Scientist: How does a minibinder grip an exposed strand edge beside a greasy helix face ringed with charges? The target is a DUF5615 domain-containing protein from Verrucomicrobiota.

Target: MIFLIDMNLPPAWREMLTFDDCSALHWSEVGRGNDSDLSIIEYARNHDCVIVTQDLDFGDILQYTGATKPSVIQIRLENNDPQQCRDAVTSLLRFVNNELAAGALVTISPRKHRVRVLPFPSSTKTNES

Starting binder: QRARRRRRREYDFVFLPFSEFDRLSDDELRRSAREHFREAAASGYLSPRTIIRRLKRAAASTTNARIRKFFEFAIRYFERALQ

Folding the sequences together gives this model.
């Protein structure tokens, strides 16, 4: 599994997310700091990466596109210091590994974590299937 | 349509605030572990058997002894619930 870390998280997350057989890239190694969320999504889809971000807009993009990939991890932690959260975050990611591999939005919050399987339901239709 | 979830395509689970693993006693950790995966089981997306399998894999993979113990307490809880 390859993690792609958004610009809104520090590069130190790259080392934290290098665990088990996983690897990580920070967006600063791939693109430009002002690239759009859509550019980041297209790269992640093409290279089979899991996006790691503090941005909430990726969920809306996945909803609008009906995409099954990439998986996105939304970090909503109050303390995001890798030295302090590494063991808990990596254990959580191991728990949800199957959903991340198949396509999901995983939101990591201080108290509760949510897994939403992709593609998201269409908001326009319940009658077409 | 929206009153009931038709496809069970999501679940929640509670994880201890990350600093709590080091602070809690074994008894507090055990009680917390029982609560933290109940919501995932109640969602109907993950079966108790699937939760146990994932907890066992996570317990075997972590190097943090407190997190491993938390998962082991949860495993025992769900194994008893399946009898």
């Amino acid at each position: 599994m390859i993690f792609l870390i958004d610009m809104n998280l520090p590069p130190a997350w790259r080392e934290m997310l290098t665990f088990d057989d996983c690897s990580a890239l920070h967006w600063s190694e791939v693109g430009r700091g002002n690239d759009s969320d859509l550019s980041i999504i297209e790269y992640a889809r093409n290279h089979d990466c899991v996006i790691v971000t503090q941005d909430l807009d990726f969920g809306d993009i996945l909803q609008y596109t009906g995409a099954t990939k990439p998986s996105v991890i939304q970090i909503r932690l109050e303390n995001n210091d890798p030295q302090q959260c590494r063991d808990a975050v990596t254990s959580l990611l191991r728990f949800v590994n199957n959903e991340l591999a198949a396509g999901a939005l995983v939101t990591i919050s201080p108290r509760k974590h949510r897994v939403r399987v992709l593609p998201f339901p269409s908001s326009t239709k319940t009658n077409e299937s | 349509q929206r009153a009931r979830r038709r496809r069970r395509r999501e679940y929640d689970f509670v994880f201890l605030p990350f600093s709590e693993f080091d602070r809690l006693s074994d008894d507090e950790l055990r009680r917390s572990a029982r609560e933290h995966f109940r919501e995932a089981a109640a969602s109907g997306y993950l079966s108790p058997r699937t939760i146990i399998r994932r907890l066992k894999r996570a317990a075997a993979s972590t190097t943090n002894a407190r997190i491993r113990k938390f998962f082991e307490f949860a495993i025992r809880y769900f194994e008893r619930a399946l009898q």

Colleague: The structures and binding changes here are computed predictions, not observations. Replaced residues are the binder's, and the partners they touch are the target's.

Scientist: Phe13 touches Leu92, Phe95, Val96 and His113, Tyr45 touches Val117, and Asn64 hydrogen-bonds to Asp87. How does binding shift, if at all, with Phe13→Tyr/Tyr45→Trp/Asn64→Leu?

Colleague: Sharply downward, in the prediction. Trp45 gains a hydrogen bond to Glu99, but Tyr13 leaves Phe95 and Val96, and Leu64 loses the Asp87 bond. Either loss could matter.

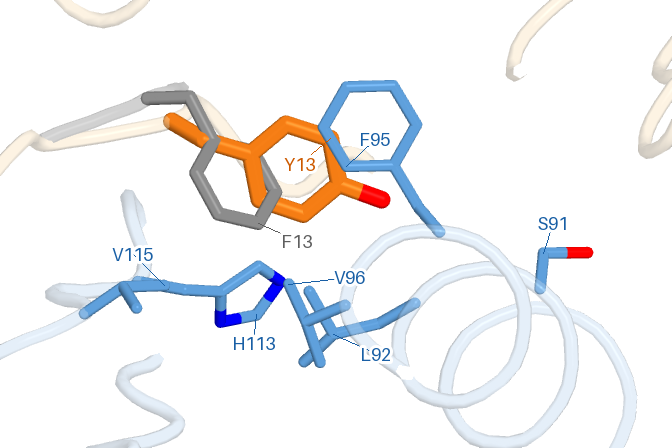
Phe13→Tyr near Leu92 and Phe95, with the old side chain gray, the new orange and target residues blue. In every panel, a dashed line is a polar contact in that particular model; some don't hold up in repeat predictions, and the text doesn't count them.

Scientist: Val14, on the binder's strand, only grazes the target. Does Phe13→Ser/Val14→Leu/Asn64→Arg make a weaker binder?

Colleague: Yes, predicted weaker. Arg64 forms a salt bridge with Asp87, but little Ser13 abandons the hydrophobic helix face, which may outweigh it.

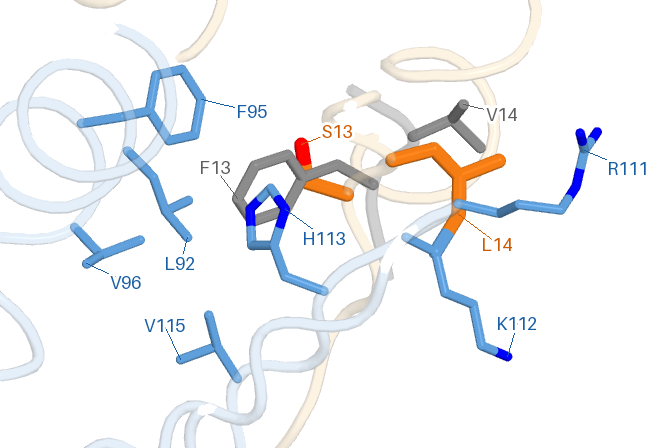
Phe13→Ser/Val14→Leu near target Phe95 and His113.

Scientist: Phe18 nestles against target Leu77, Cys85, Ala88 and Val89, Glu39 pairs with Lys112, and Ile67 touches Asp87 and Ala88. Tighter or looser after Phe18→Glu/Glu39→Ala/Ile67→Leu?

Colleague: Looser, as modelled. Glu18 sits near like-charged Asp87, and the Lys112 bridge and some hydrophobic packing disappear, all plausible costs.

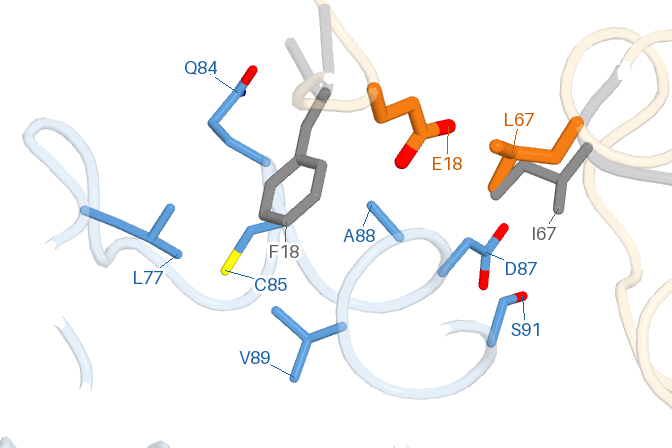
Phe18→Glu/Ile67→Leu near target Asp87 and Ala88.

Scientist: Leu46 rests on Phe95. Predict the consequence of Phe18→Lys/Leu46→Met for engagement.

Colleague: Probably much weaker engagement. Met46 keeps Phe95, whereas Lys18 scarcely reaches the target, suggesting packing lost without compensation.

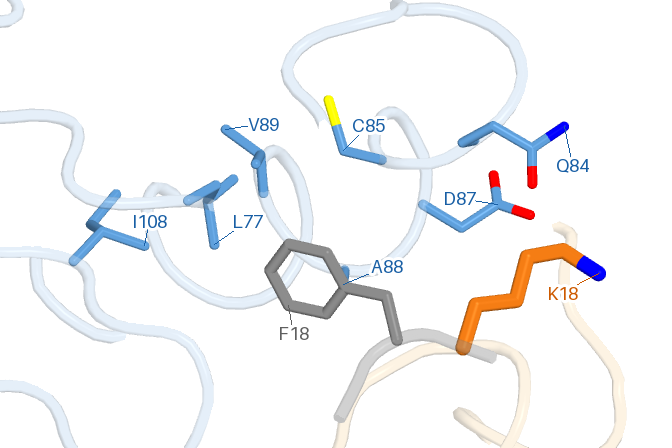
Phe18→Lys near target Gln84 and Asp87.

Scientist: Glu10 touches Arg116, Arg57 skims Asn98, and Arg54 bonds to Phe95's backbone and pairs with Glu99. Would Glu10→Asp/Glu39→Trp/Arg54→Met/Arg57→Ser compromise the hold?

Colleague: Yes, severely, by prediction. No reliable bound arrangement emerges, so blaming the salt bridges removed at 39 and 54 is conjecture.

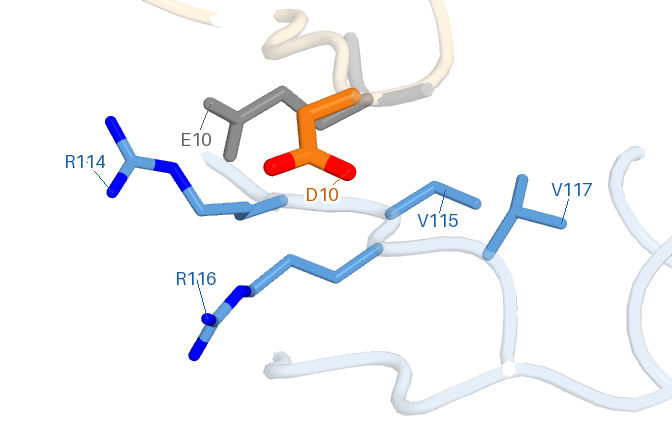
Glu10→Asp near target Arg114 and Arg116.

Scientist: Asp12 pairs with Arg114, Phe15 touches Ala88 and His113, and Leu55 touches Phe95. How does binding shift with Asp12→Phe/Val14→Gly/Phe15→Ile/Leu55→Ser?

Colleague: Predicted binding rises, and this becomes the parent sequence. Phe12 lies along Lys112 and Arg114, while binder Glu10 takes over the salt bridge. Ile15 reaches Leu92, and its backbone bonds to His113. A better-seated strand and loop may offset Ser55's retreat from Phe95.

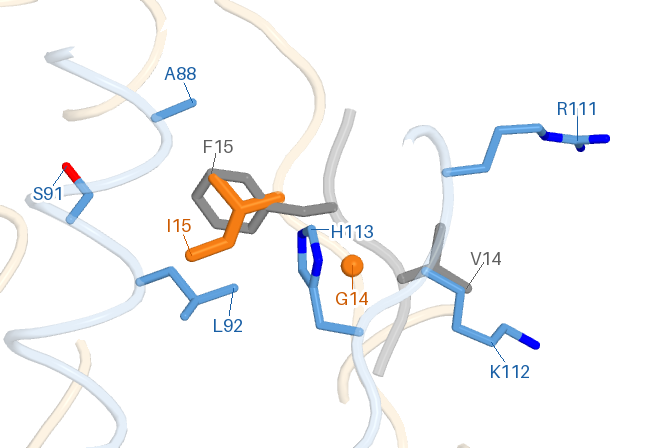
Phe15→Ile/Val14→Gly near target Leu92 and His113.

Scientist: Arg9 bonds to the backbone from Val117 to Pro119, and His36 brushes Arg111. Does Arg9→Met/His36→Ser/Arg54→Trp weaken binding?

Colleague: Yes, greatly, in the model, which cannot place this mutant reliably. Losing both arginines' polar contacts is a possible cause.

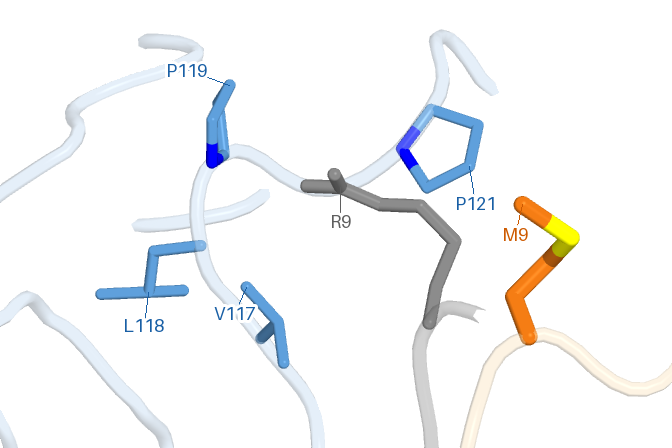
Arg9→Met, laid onto the parent's pose, near target Val117 and Pro119.

Scientist: Phe13 still touches Leu92, Phe95 and Val96, while Arg34 has no lasting partner. Tighter or looser after Phe13→Val/Arg34→Glu?

Colleague: Predicted tighter, and both carry forward. Val13 retains Phe95 and backbone pairing with His113, and binder Tyr45 gains a bond to Glu99. Branched valine suits strands, and Glu34 reduces the binder's positive charge, but the contacts don't settle which helps.

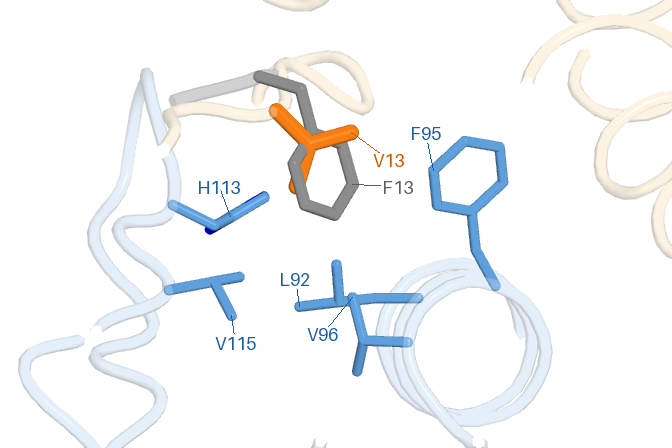
Phe13→Val near target Phe95 and His113.

Scientist: Phe12 covers Lys112 and Arg114, and Ile15 touches Ala88, Ser91 and Leu92. What do you predict for Phe12→Glu/Ile15→Phe/Asn64→Arg?

Colleague: Probably far weaker engagement, although Glu12 pairs with Lys112, Arg64 pairs with Asp87, and Phe15 reaches Phe95. Those contacts don't explain the drop.

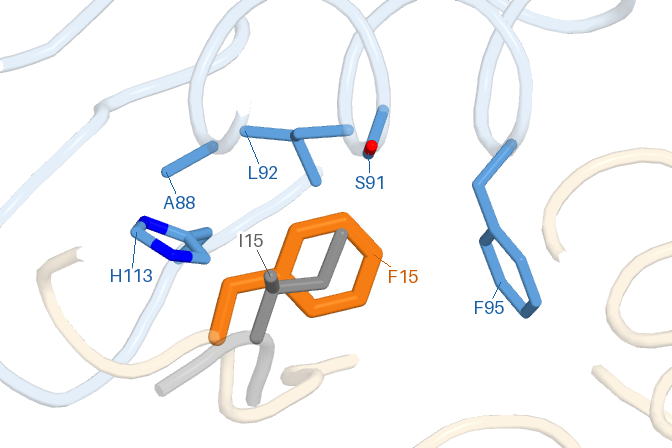
Ile15→Phe near target Leu92 and Phe95.

Scientist: Arg9 bonds to Pro119's backbone, and Val13 touches Phe95. Would Arg9→Phe/Phe12→Asp/Val13→Tyr compromise the hold?

Colleague: Yes, a large loss is predicted. Asp12 gains salt bridges and Tyr13 packs widely, but the Pro119 bond goes, as does binder Ile15's bond to His113. Tyrosine may unsettle the strand.

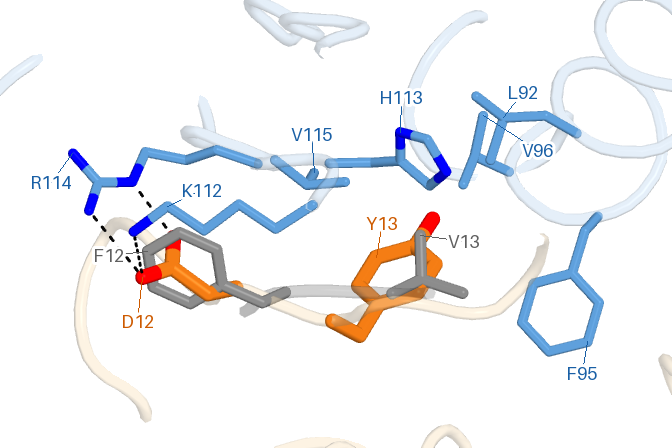
Val13→Tyr/Phe12→Asp near target Phe95, Lys112 and Arg114.

Scientist: Arg8 grazes Val117, while Phe18 and Ile67 share Ala88. How does binding shift with Arg8→Gly/Phe18→Glu/Ile67→Leu?

Colleague: It hardly shifts in the model, so the parent sequence stays. Glu18 hydrogen-bonds to the backbone of Arg86, Asp87 and Ala88, and binder Glu20 pairs with Arg111, perhaps repaying the lost ring.

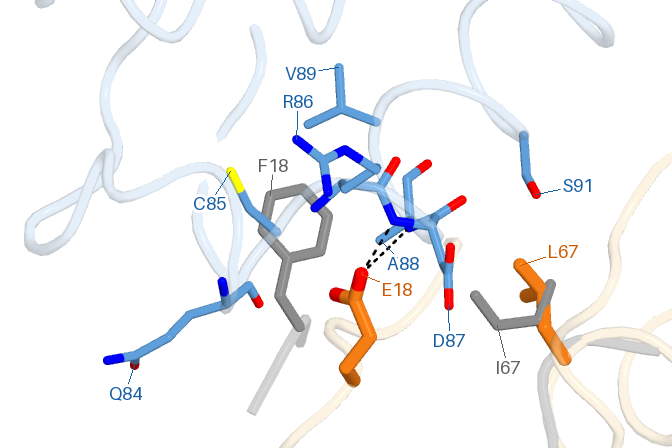
Phe18→Glu/Ile67→Leu near target Arg86, Asp87 and Ala88.

Scientist: Tyr11 pairs with Val115's backbone and, like Tyr45 and Arg54, engages Glu99. Does Tyr11→Leu/Phe12→Asn/Tyr45→Ser/Arg54→Ala make a weaker binder?

Colleague: Yes, predicted far weaker, with no trustworthy placement. Stripping away Glu99's partners together may be responsible.

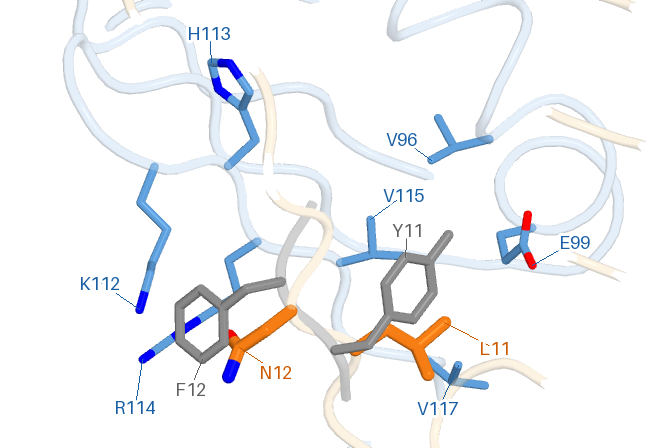
Tyr11→Leu/Phe12→Asn near target Glu99, Arg114 and Val115.

Scientist: Ser55 hardly reaches Phe95, which Arg54 holds. Tighter or looser after Phe12→Glu/Phe18→Glu/Arg54→Asn/Ser55→Leu?

Colleague: Neither, really, as computed, and nothing carries forward. Asn54 loses Glu99 but keeps the bond to Phe95's backbone. Leu55 packing against Phe95, and Glu18 bonding to target backbone, may compensate.

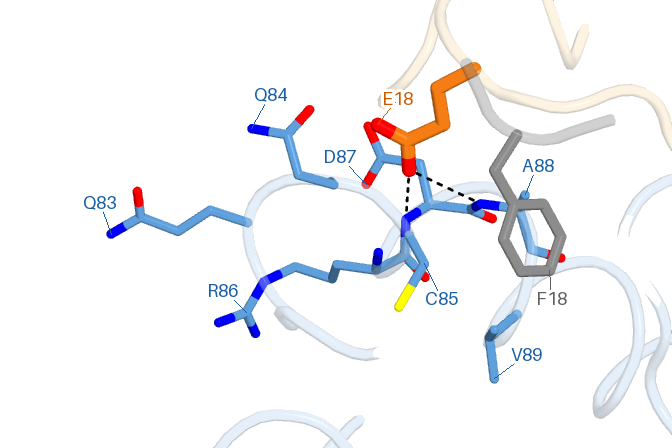
Phe18→Glu near target Cys85, Asp87 and Ala88.

Scientist: Phe37 touches Phe95, and Tyr45 spans Glu99 and Val117. Predict the consequence of Phe37→Tyr/Tyr45→Leu/Arg54→Gln.

Colleague: Probably much weaker engagement. Phe95 stays covered, but neither Leu45 nor Gln54 engages Glu99. The previous mutant tolerates similar losses, so that explanation is incomplete.

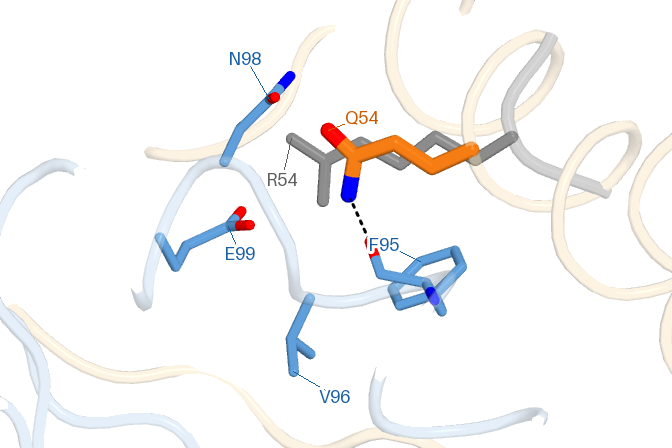
Arg54→Gln near target Phe95 and Glu99.

Scientist: Tyr11 and Phe12 lie against Val115 and Arg114, respectively. Would Tyr11→Val/Phe12→Leu/Phe37→Tyr/Tyr45→Asn compromise the hold?

Colleague: Yes, heavily, by prediction. The binder slides: Val11 meets Arg114 and Arg116, Leu12 meets Val115, and backbone pairing with Val115 and Val117 disappears. The original tyrosines may keep the strands aligned.

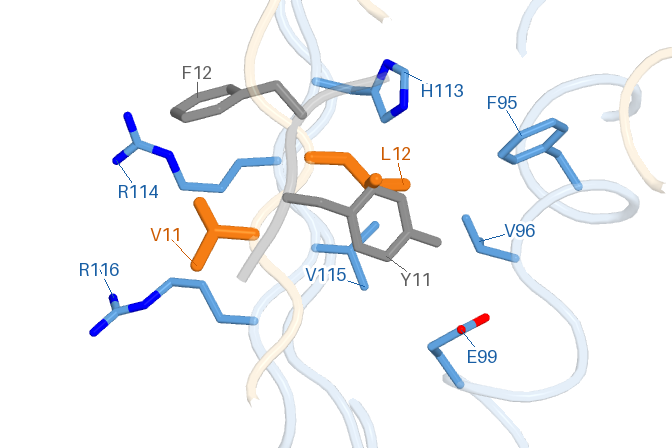
Tyr11→Val/Phe12→Leu near target Arg114, Val115 and Arg116.

Scientist: In the binder's loops, Pro17 touches Pro110, Thr62 skims Ser91 and Arg94, and Asn64 bonds to Asp87. How does binding shift with Pro17→Lys/Thr62→Arg/Asn64→Val?

Colleague: Downward, as modelled. Lys17 pairs with target Glu78, but Val64 loses the Asp87 bond and binder Ile15 its His113 bond, possibly costing more.

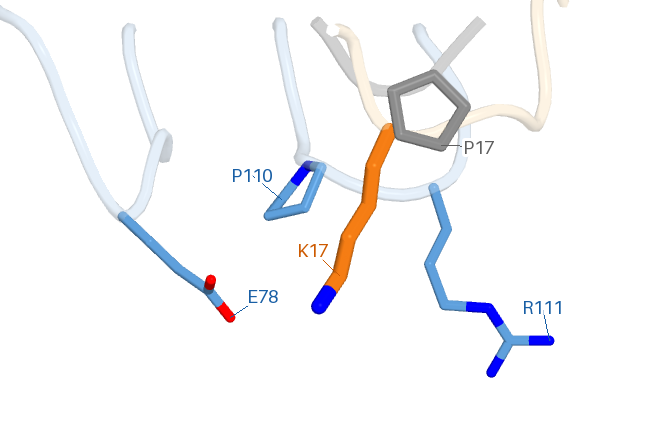
Pro17→Lys near target Glu78 and Pro110.

Scientist: Phe18 occupies its hydrophobic patch, Arg54 spans Phe95 and Glu99, and Ser61 touches Arg94. Does Phe18→Pro/Arg54→Asn/Ser61→Gly weaken binding?

Colleague: No, it is predicted stronger, giving a new parent sequence. Pro18 touches Ala88, Asn54 retains Phe95, Gly61's backbone bonds to Arg94, and binder Arg57 settles against Arg94 and Asn97. The helices may fit more closely, though no single replacement earns the credit.

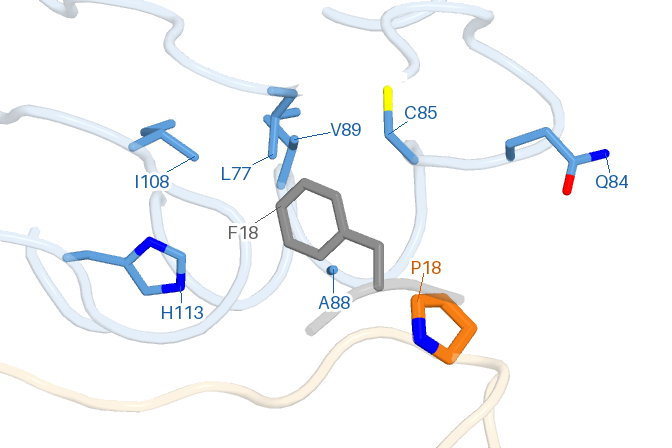
Phe18→Pro near target Cys85 and Ala88.

Scientist: Val13, Leu46 and Asn54 surround Phe95, and Glu20 pairs with Arg111. Tighter or looser after Val13→Thr/Glu20→Gln/Leu46→Ile/Asn54→Glu?

Colleague: Much looser, by prediction, without a dependable structure. Added polarity around Phe95 and the removed salt bridge are suspects.

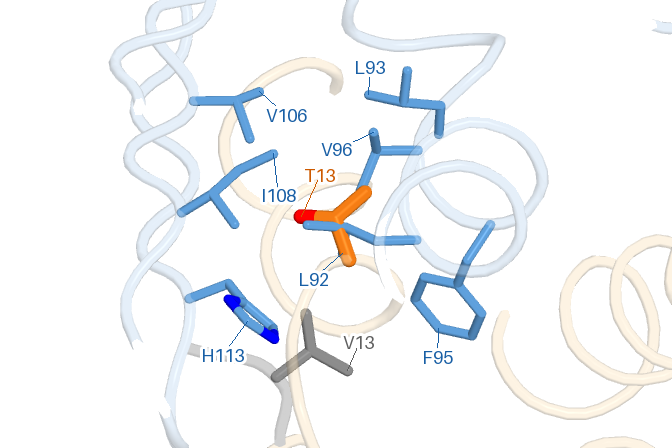
Val13→Thr, laid onto the parent's pose, near target Leu92 and Phe95.

Scientist: Pro17 and Thr62 now only brush the target, while Asn64 still bonds to Asp87. What do you predict for Pro17→Leu/Thr62→Val/Asn64→His?

Colleague: Probably weaker engagement. Leu17 touches Pro110, Val62 meets Asp87 and Ser91, and His64 bonds to Asp87 through its backbone. Binder Gly61 loses its Arg94 bond, and greasy contact with polar residues may be poor compensation.

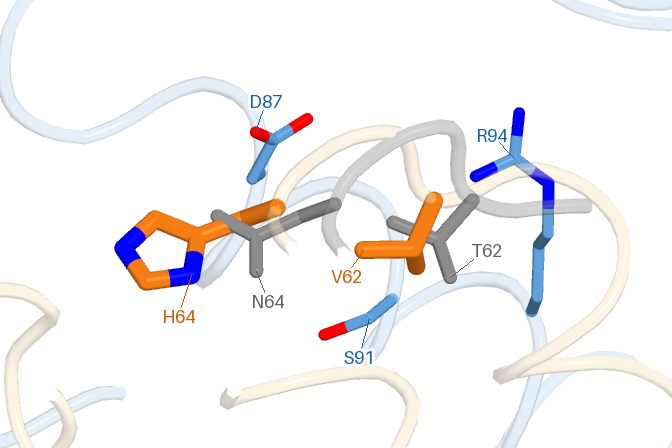
Thr62→Val/Asn64→His near target Asp87, Ser91 and Arg94.

Scientist: Which design is best overall?

Colleague: The parent sequence combining Asp12→Phe/Val14→Gly/Phe15→Ile/Leu55→Ser, Phe13→Val/Arg34→Glu and Phe18→Pro/Arg54→Asn/Ser61→Gly. It has a confidently modelled interface and is predicted to bind far better than the start: QRARRRRRREYFVGILPPSEFDRLSDDELRRSAEEHFREAAASGYLSPRTIIRNSKRAAAGTTNARIRKFFEFAIRYFERALQ

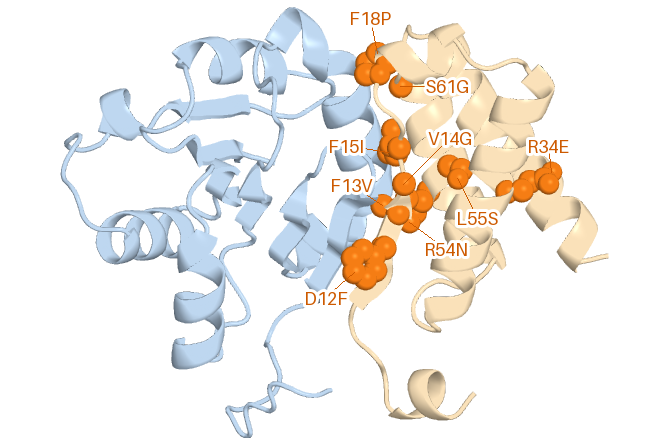
The final complex, target pale blue and binder pale orange, with changed side chains as orange spheres.

Scientist: What does this target want from a binder?

Colleague: The predictions favor backbone pairing with target His113, Val115 and Val117, supplied by binder Val13, Tyr11 and Arg9, with nonpolar Phe12 and Ile15 alongside. They favor hydrophobic side chains at binder 13, 37, 46 and 71 around target Phe95, tyrosines at 11 and 45 beside Glu99, and acids at 10, 20 and 39 facing the basic residues along the edge. Compact binder Asn54, Gly61 and Asn64 hydrogen-bond to the target helix, and position 18 needs no aromatic ring.

They disfavor mutants that put hydroxyl groups at binder 13 or replace its Arg9, Tyr11, Tyr45 or Asn64, even when new salt bridges appear. Because the replacements come in groups, each preference remains an inference.